Interviewer: The target is small ribosomal subunit protein bS6 from Candidatus Gottesmanbacteria: MRTYELMLIVRPEVSFTEKSAEEMIHTFVGAGEARVTSVTVWGKRPLAYPINKLTEGFYVVATLTSPALRSSDLEARAASDTNIVRFLLTLKA

The starting nanobody, numbered sequentially along its chain, is: QVQLAESGGGLVQAGGSLRLSCAASGRTFSTGFMGWFRQAPGKERDFVAGIRWSDGKTYYADSVKGRFTITRDNYKNTLYLQMDSLKPEDTAVYYCKGVFHDGPVPFYELVWGQGTLVTVSS

Modelled complex:
Amino acid sequence: MRTYELMLIVRPEVSFTEKSAEEMIHTFVGAGEARVTSVTVWGKRPLAYPINKLTEGFYVVATLTSPALRSSDLEARAASDTNIVRFLLTLKA
Amino acid sequence: QVQLAESGGGLVQAGGSLRLSCAASGRTFSTGFMGWFRQAPGKERDFVAGIRWSDGKTYYADSVKGRFTITRDNYKNTLYLQMDSLKPEDTAVYYCKGVFHDGPVPFYELVWGQGTLVTVSS
């Protein structure tokens, strides 16, 4: 089992509670062996650079455990989403 | 920053055809996925068709299967949507969407174009 960190940046007009952020993370990660162990809402924050003319995003950070998970496994989920503007998946030691 | 530019929208009679293009430009990211969405007035933005860039696998919404054909040009990072047998209910703003990543850093950007209007008259 490996530990991953997933950061999602969502359109700033989307508003989340911790519960709805958890639901979004579960939907994005999908069915399978990946398990969400924590979700933290960081809230609205500036982007390091504009994306689609947005200067802010809504940040959600999750910790996941999985036998194997690649950023490319999340591409199909990203393809069908309409709210996420950026994501980053990082393997933790 | 990757930018997407749509073209090819316009007015067409029912039963007619249009071909949409979407060119990706700007900072070079690897392409993971490109696709088309559409938004009719008062409706949510709906998936139309897409291509996974790694293997060229195509995906279609049920409402357009058999009428629309998605294709790509890998060398130009350009996506095409051939729309045949158009119906008034196909009237919408069509948006190109791309899923891009920086090769050595595992982050993804989800980028939308500005949209191109397709109007199908009865």

Designer: All structures and binding changes here are computed, not measured.

Interviewer: What happens with F33K/V111Q?

Designer: F33, in the binder's CDR1, rests on target A79, while V111 in CDR3 grazes target N52. The mutant is predicted to bind worse, with no reliable pose. Both replacements make hydrophobic positions polar, but either could be responsible. The starting design remains the reference.

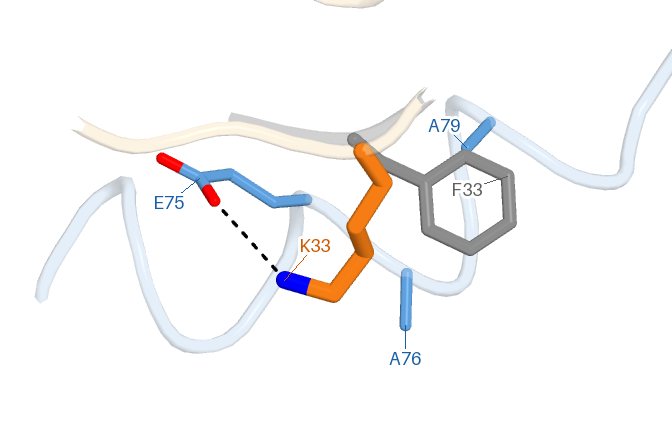
F33K near target E75, A76 and A79, with the old side chain gray, the new one orange and the target blue. Only one of the repeated predictions is pictured each time, with dashes for its possible hydrogen bonds; the discussion ignores those that don't recur across predictions.

Interviewer: And F33L/Y108A?

Designer: Besides F33, this changes CDR3's Y108, which lies against target S71, E75 and F87, hydrogen-bonds to E75 and pairs backbones with F87. Predicted affinity falls, and the binder's placement is uncertain. Alanine lacks both the ring and the hydroxyl, a plausible cost, though F33L may contribute.

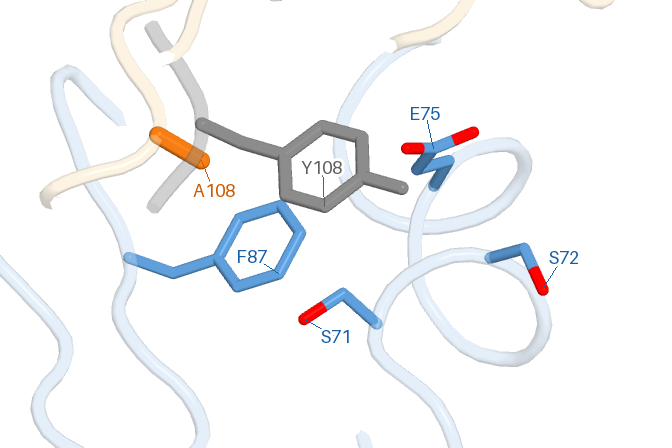
Y108A beside target S71, S72, E75 and F87.

Interviewer: What about V105T?

Designer: V105 sits in CDR3 without lasting target contact. The replacement is predicted to be helpful, and this mutant becomes the reference. Threonine makes no steady contact either, so the contacts don't explain the gain.

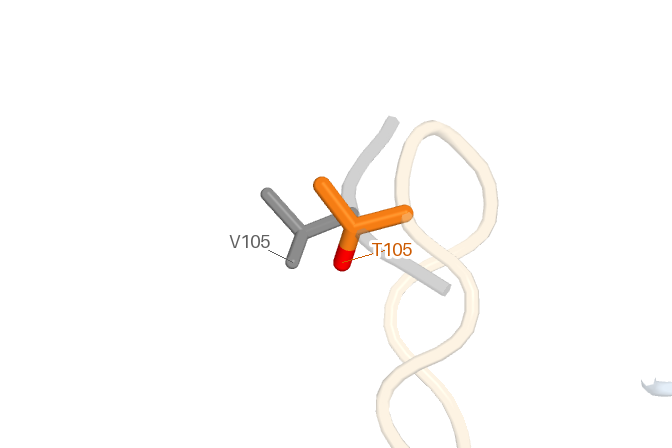
V105T, with no target residue close enough to show.

Interviewer: How does K97L fare?

Designer: K97, at the base of CDR3, hydrogen-bonds to the backbone of target A78, A79 and D81. The mutant is expected to be a much weaker binder, and no dependable pose emerges. Lysine's amine probably caps the carbonyls exposed where the target's helix ends, which leucine cannot do.

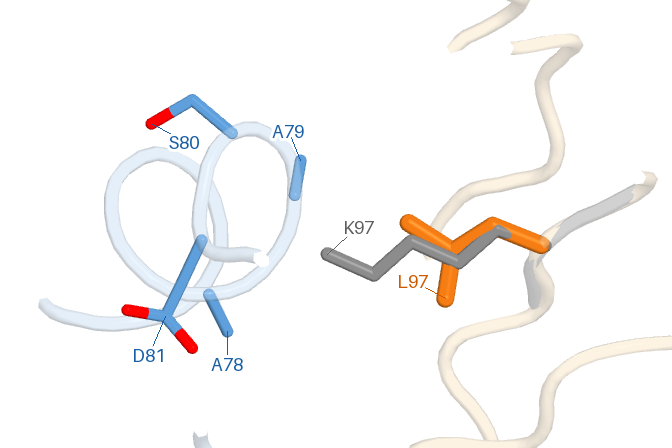
K97L, laid onto the earlier design's pose, with target A78, A79, S80 and D81.

Interviewer: What does G32T/F33Y do?

Designer: In CDR1, G32 just brushes target E75, and F33 covers target A79. Predicted affinity is essentially unchanged, so the reference stays. T32 now packs against E75 and Y33 retains A79, but binder V99 loses A79 and binder F107 loses target R86. Gains and losses may cancel.

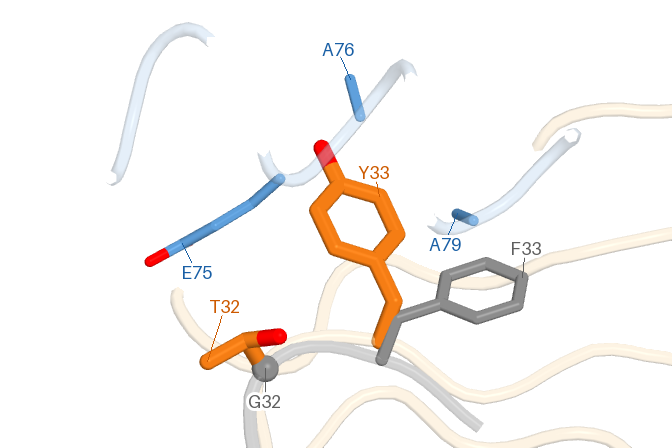
G32T/F33Y near target E75, A76 and A79.

Interviewer: And P106V/E109W?

Designer: Both are in CDR3. P106 touches target L88, while E109 lies against target Y49 and I51 and forms a salt bridge with R86. The pair is computed to be strongly unfavorable, leaving no trustworthy pose. I suspect the bulky, uncharged tryptophan, which cannot maintain that bridge, although the valine isn't tested separately.

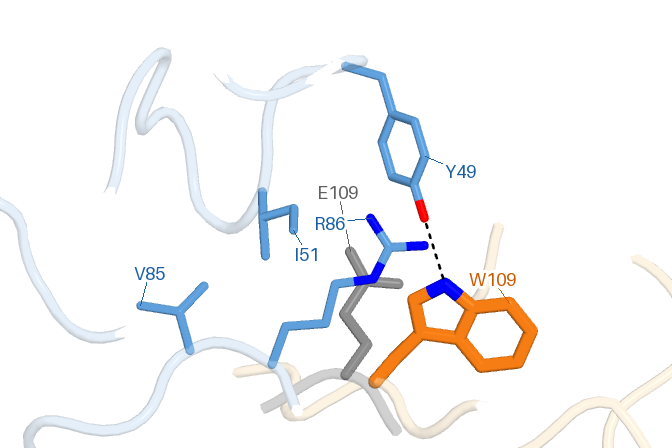
E109W with target Y49, I51, V85 and R86.

Interviewer: What comes of Y108F/V111Y?

Designer: Y108 hydrogen-bonds to target E75, and V111 only skims target N52. This mutant is predicted to bind far worse, and its position is unresolved. Phenylalanine keeps the ring but lacks the hydroxyl suited to E75. That loss could matter, as could crowding from the larger residue at 111.

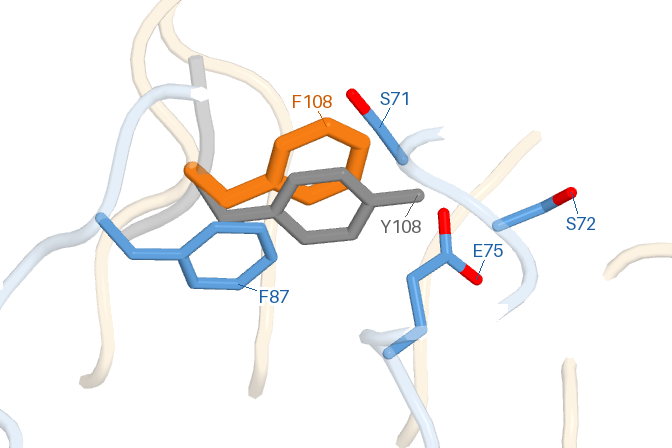
Y108F alongside target S71, S72, E75 and F87.

Interviewer: How about F107Y/E109D?

Designer: F107 lies across target R86 and L88, and E109 is the salt-bridge partner of R86. Predicted affinity rises sharply, making this the reference. Y107 also reaches target Y49. D109 keeps the bridge and the packing on Y49 and I51, and hydrogen-bonds to Y49, while binder V111 settles against I51. The shorter acid may draw the loop closer, but the pair shares the credit.

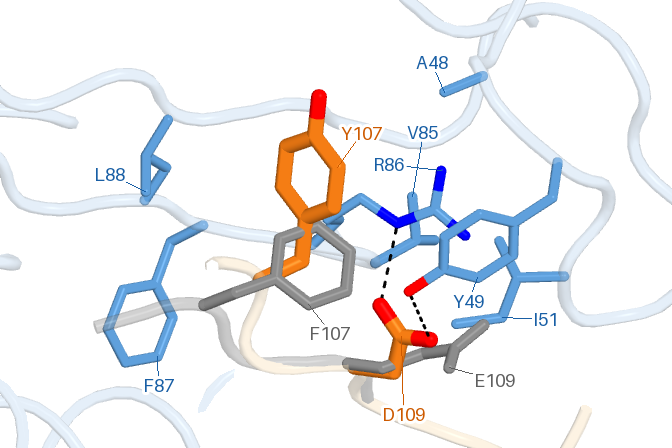
F107Y/E109D among target A48, Y49, I51, V85, R86, F87 and L88.

Interviewer: What happens with V99T/P106Q?

Designer: In CDR3, V99 contacts A78 and A79 on the target's helix, and P106 contacts target L88. The replacements are predicted to be harmless, though without benefit, and aren't kept. T99 shifts to target E75, Q106 only grazes F87 and L88, and binder D102 picks up target Y49. Neither original side chain seems essential.

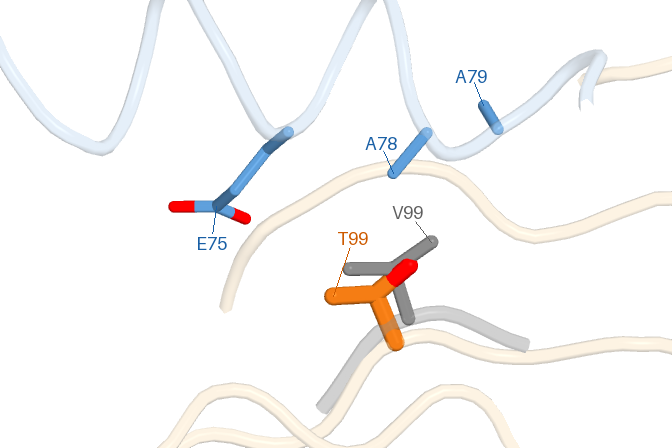
V99T near target E75, A78 and A79.

Interviewer: And G32T/P106G?

Designer: G32 scarcely meets target E75, and P106 leans on target L88. This mutant is expected to be a stronger binder and becomes the reference. T32 packs against E75, G106 only brushes F87 and L88, and binder V99 loses target A79. Threonine adds surface and glycine may let CDR3 relax. Since G32T brings no net gain alongside F33Y, I can't credit it alone.

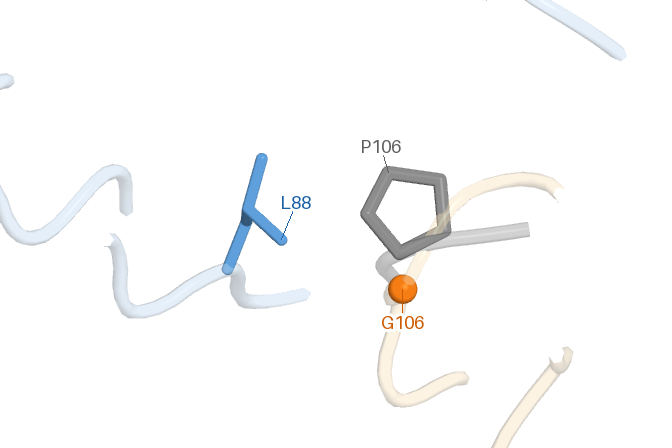
P106G next to target L88.

Interviewer: What about Y108L/L110Y?

Designer: Y108 spans target S71, E75 and F87. Nearby in CDR3, L110 nestles among target A78, I84, V85 and F87 and pairs backbones with V85. Predicted affinity falls steeply, with no credible pose. Leucine cannot supply the side-chain bond to E75, and tyrosine may be too large for the hydrophobic hollow around 110.

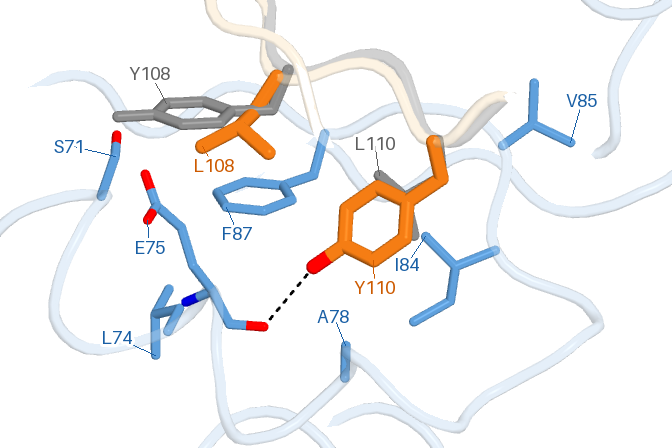
Y108L/L110Y with target S71, L74, E75, A78, I84, V85 and F87.

Interviewer: How does P104R/L110G turn out?

Designer: P104 in CDR3 has no stable target contact, whereas L110 fills that hollow. The combination is computed to be unfavorable. R104 finds no steady partner. G110 keeps the backbone pairing with target V85 and gains a backbone hydrogen bond to N52, and binder K97 and V99 now pack on target A79. These additions apparently cannot make up for leucine's lost packing.

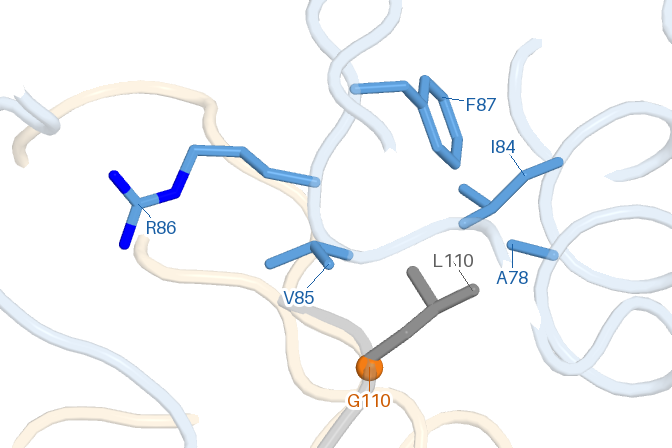
L110G facing target A78, I84, V85, R86 and F87.

Interviewer: And Y107F/L110G?

Designer: Y107 covers target Y49, R86 and L88, and L110 sits between the target's helix and strand. The mutant is predicted to bind worse. F107 trades Y49 for target M7, binder D109 shifts its packing from Y49 to R86, and G110 again offers only backbone bonds. The emptied hollow is shared with the previous mutant, making it the likelier cause.

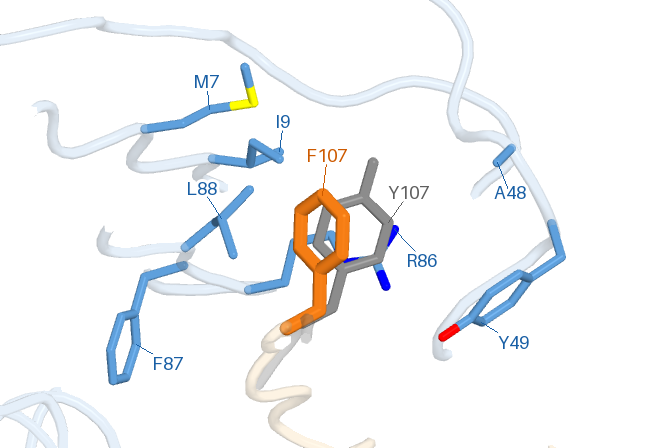
Y107F among target M7, I9, A48, Y49, R86, F87 and L88.

Interviewer: What does T28G do?

Designer: The binder's T28, in CDR1, has no persistent contact with the target. Predicted affinity holds about level, and the reference is unchanged. Glycine makes no steady contact either, consistent with a position outside the interface.

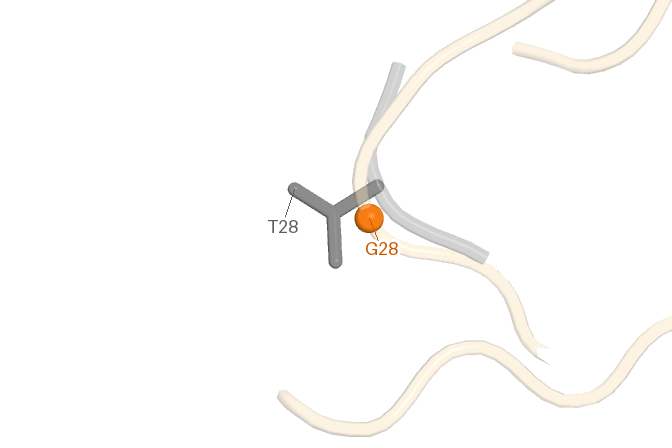
T28G, with no target residue within drawing range.

Interviewer: What about D109L?

Designer: D109 forms the salt bridge with target R86, hydrogen-bonds to Y49 and packs on Y49 and I51. The replacement is predicted to be very harmful. Leucine retains only the packing on Y49, and binder Y107 loses its contact with that residue. Because leucine is roughly aspartate's shape and nothing else is replaced, this is good evidence that the carboxylate matters.

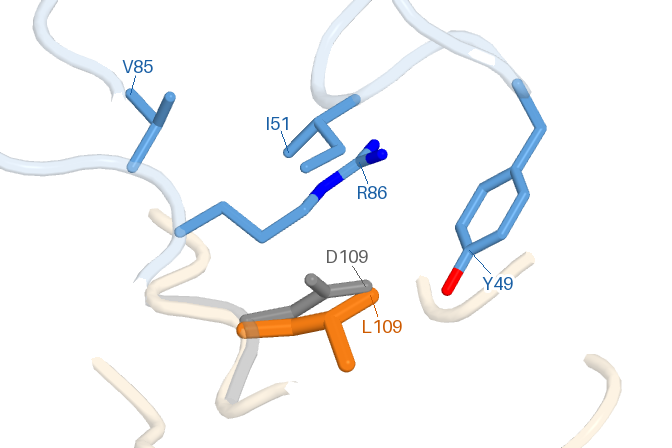
D109L beside target Y49, I51, V85 and R86.

Interviewer: How does D102N/Y107F compare?

Designer: D102 in CDR3 lightly touches target Y49, and Y107 rests on Y49, R86 and L88. The mutant is predicted to bind about as well, so the reference stands. N102 hydrogen-bonds to Y49, while F107 keeps the tyrosine's partners and adds target M7 and A48. The hydroxyl at 107 looks dispensable, unless N102 compensates. That hints that E109D drives the earlier large gain.

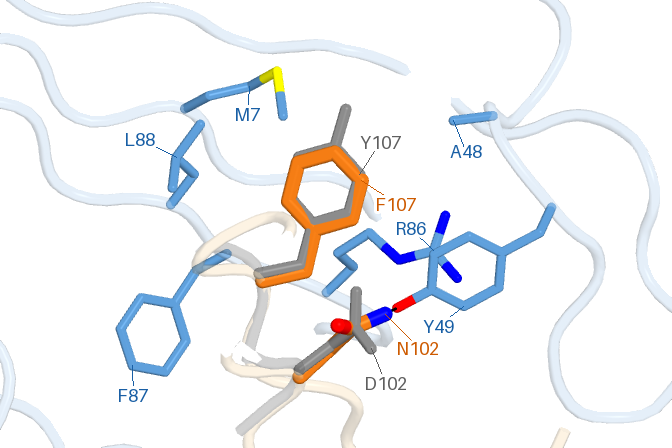
D102N/Y107F with target M7, A48, Y49, R86, F87 and L88.

Interviewer: And D109F/L110G?

Designer: D109 engages target Y49, I51 and R86, and L110 packs against target A78, I84, V85 and F87. The mutant is expected to be a far weaker binder and cannot be placed with confidence. It removes the acid and the hydrophobic anchor together, and both losses probably contribute.

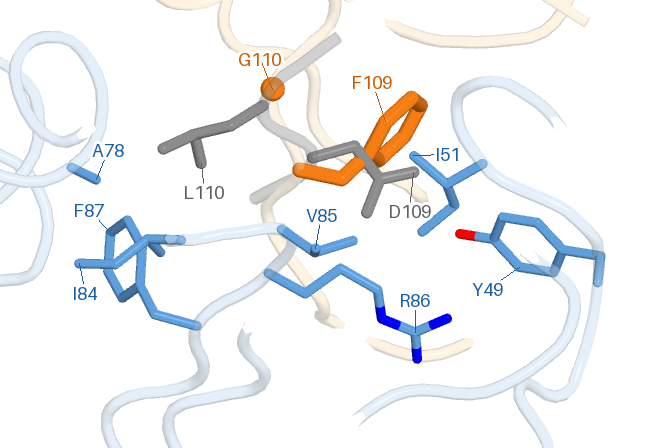
D109F/L110G near target Y49, I51, A78, I84, V85, R86 and F87.

Interviewer: What happens with Y107F/L110R?

Designer: Y107 lies over target Y49, R86 and L88, and L110 occupies the hollow beside target I84. Predicted affinity falls a long way. Yet R110 forms a salt bridge with target E75 and hydrogen-bonds to the backbone of A79, D81 and I84, while F107 swaps Y49 for I9. Meanwhile, binder T32, F33 and F37 lose their packing on target E75, A79 and T82, respectively. With Y107F tolerated elsewhere, arginine is the likely problem: burying its charge is costly, and its length may displace neighbors.

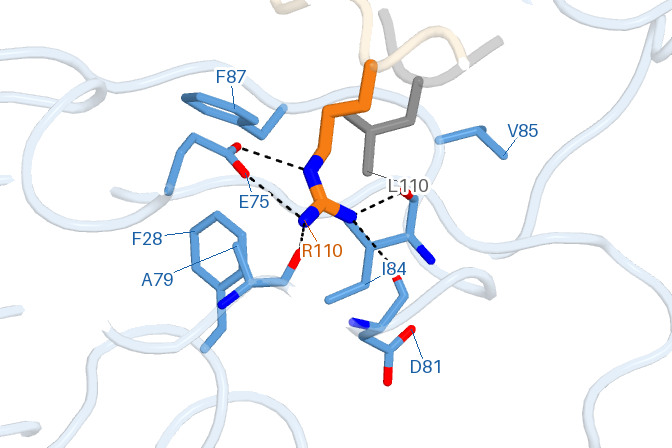
L110R among target F28, E75, A79, D81, I84, V85 and F87.

Interviewer: How about V99N/G106D?

Designer: V99 packs on target A78, and G106 skims target F87 and L88. These replacements are computed to be unfavorable. N99 only grazes E75, A78 and A79, while D106 presses against L88. Both positions tolerate polar residues in V99T/P106Q, so the cost may lie in asparagine's poorer fit or in placing a charge against leucine.

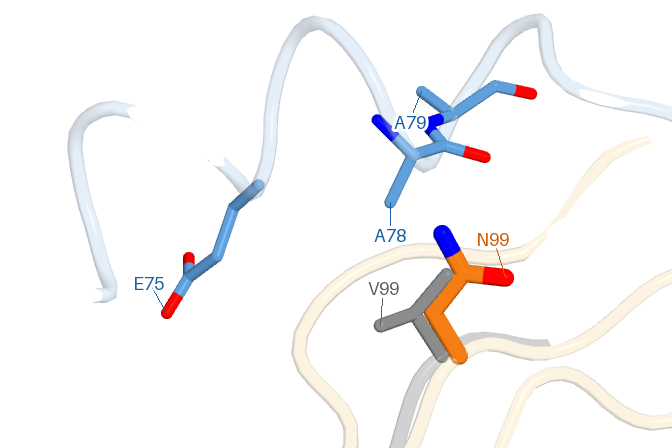
V99N beside target E75, A78 and A79.

Interviewer: Which design comes out best overall?

Designer: The one carrying G32T/V105T/P106G/F107Y/E109D. It is predicted to bind far better than the start, with a confidently modelled interface. Its sequence is: QVQLAESGGGLVQAGGSLRLSCAASGRTFSTTFMGWFRQAPGKERDFVAGIRWSDGKTYYADSVKGRFTITRDNYKNTLYLQMDSLKPEDTAVYYCKGVFHDGPTGYYDLVWGQGTLVTVSS

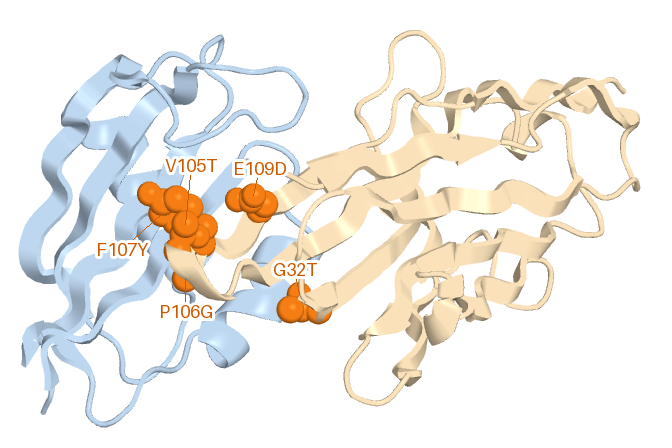
The final complex, with the target pale blue, the binder pale orange and side chains that differ from the start as orange spheres.

Interviewer: So what does this target want from a binder?

Designer: The predictions favor a CDR3 that pairs its backbone with the target's strand at V85 and F87. Along that stretch, they favor an aromatic ring at binder 107 over target R86 and L88, tyrosine at 108 reaching target E75, aspartate at 109 for target R86 and Y49, and leucine at 110 in the hydrophobic hollow. Lysine at 97 suits the backbone at the end of the target's helix. Binder F33, F37 and W112 add packing around target A79, S80 and T82.

Threonine at 32 and 105 and glycine at 106 are favored too, for less clear reasons. The predictions argue against losing the amine at 97 or the acid at 109 and, on evidence from paired replacements, against changing Y108 or putting glycine, tyrosine or arginine at 110. Extra polar bonds do not appear to repay the loss of a well-fitted hydrophobic side chain there.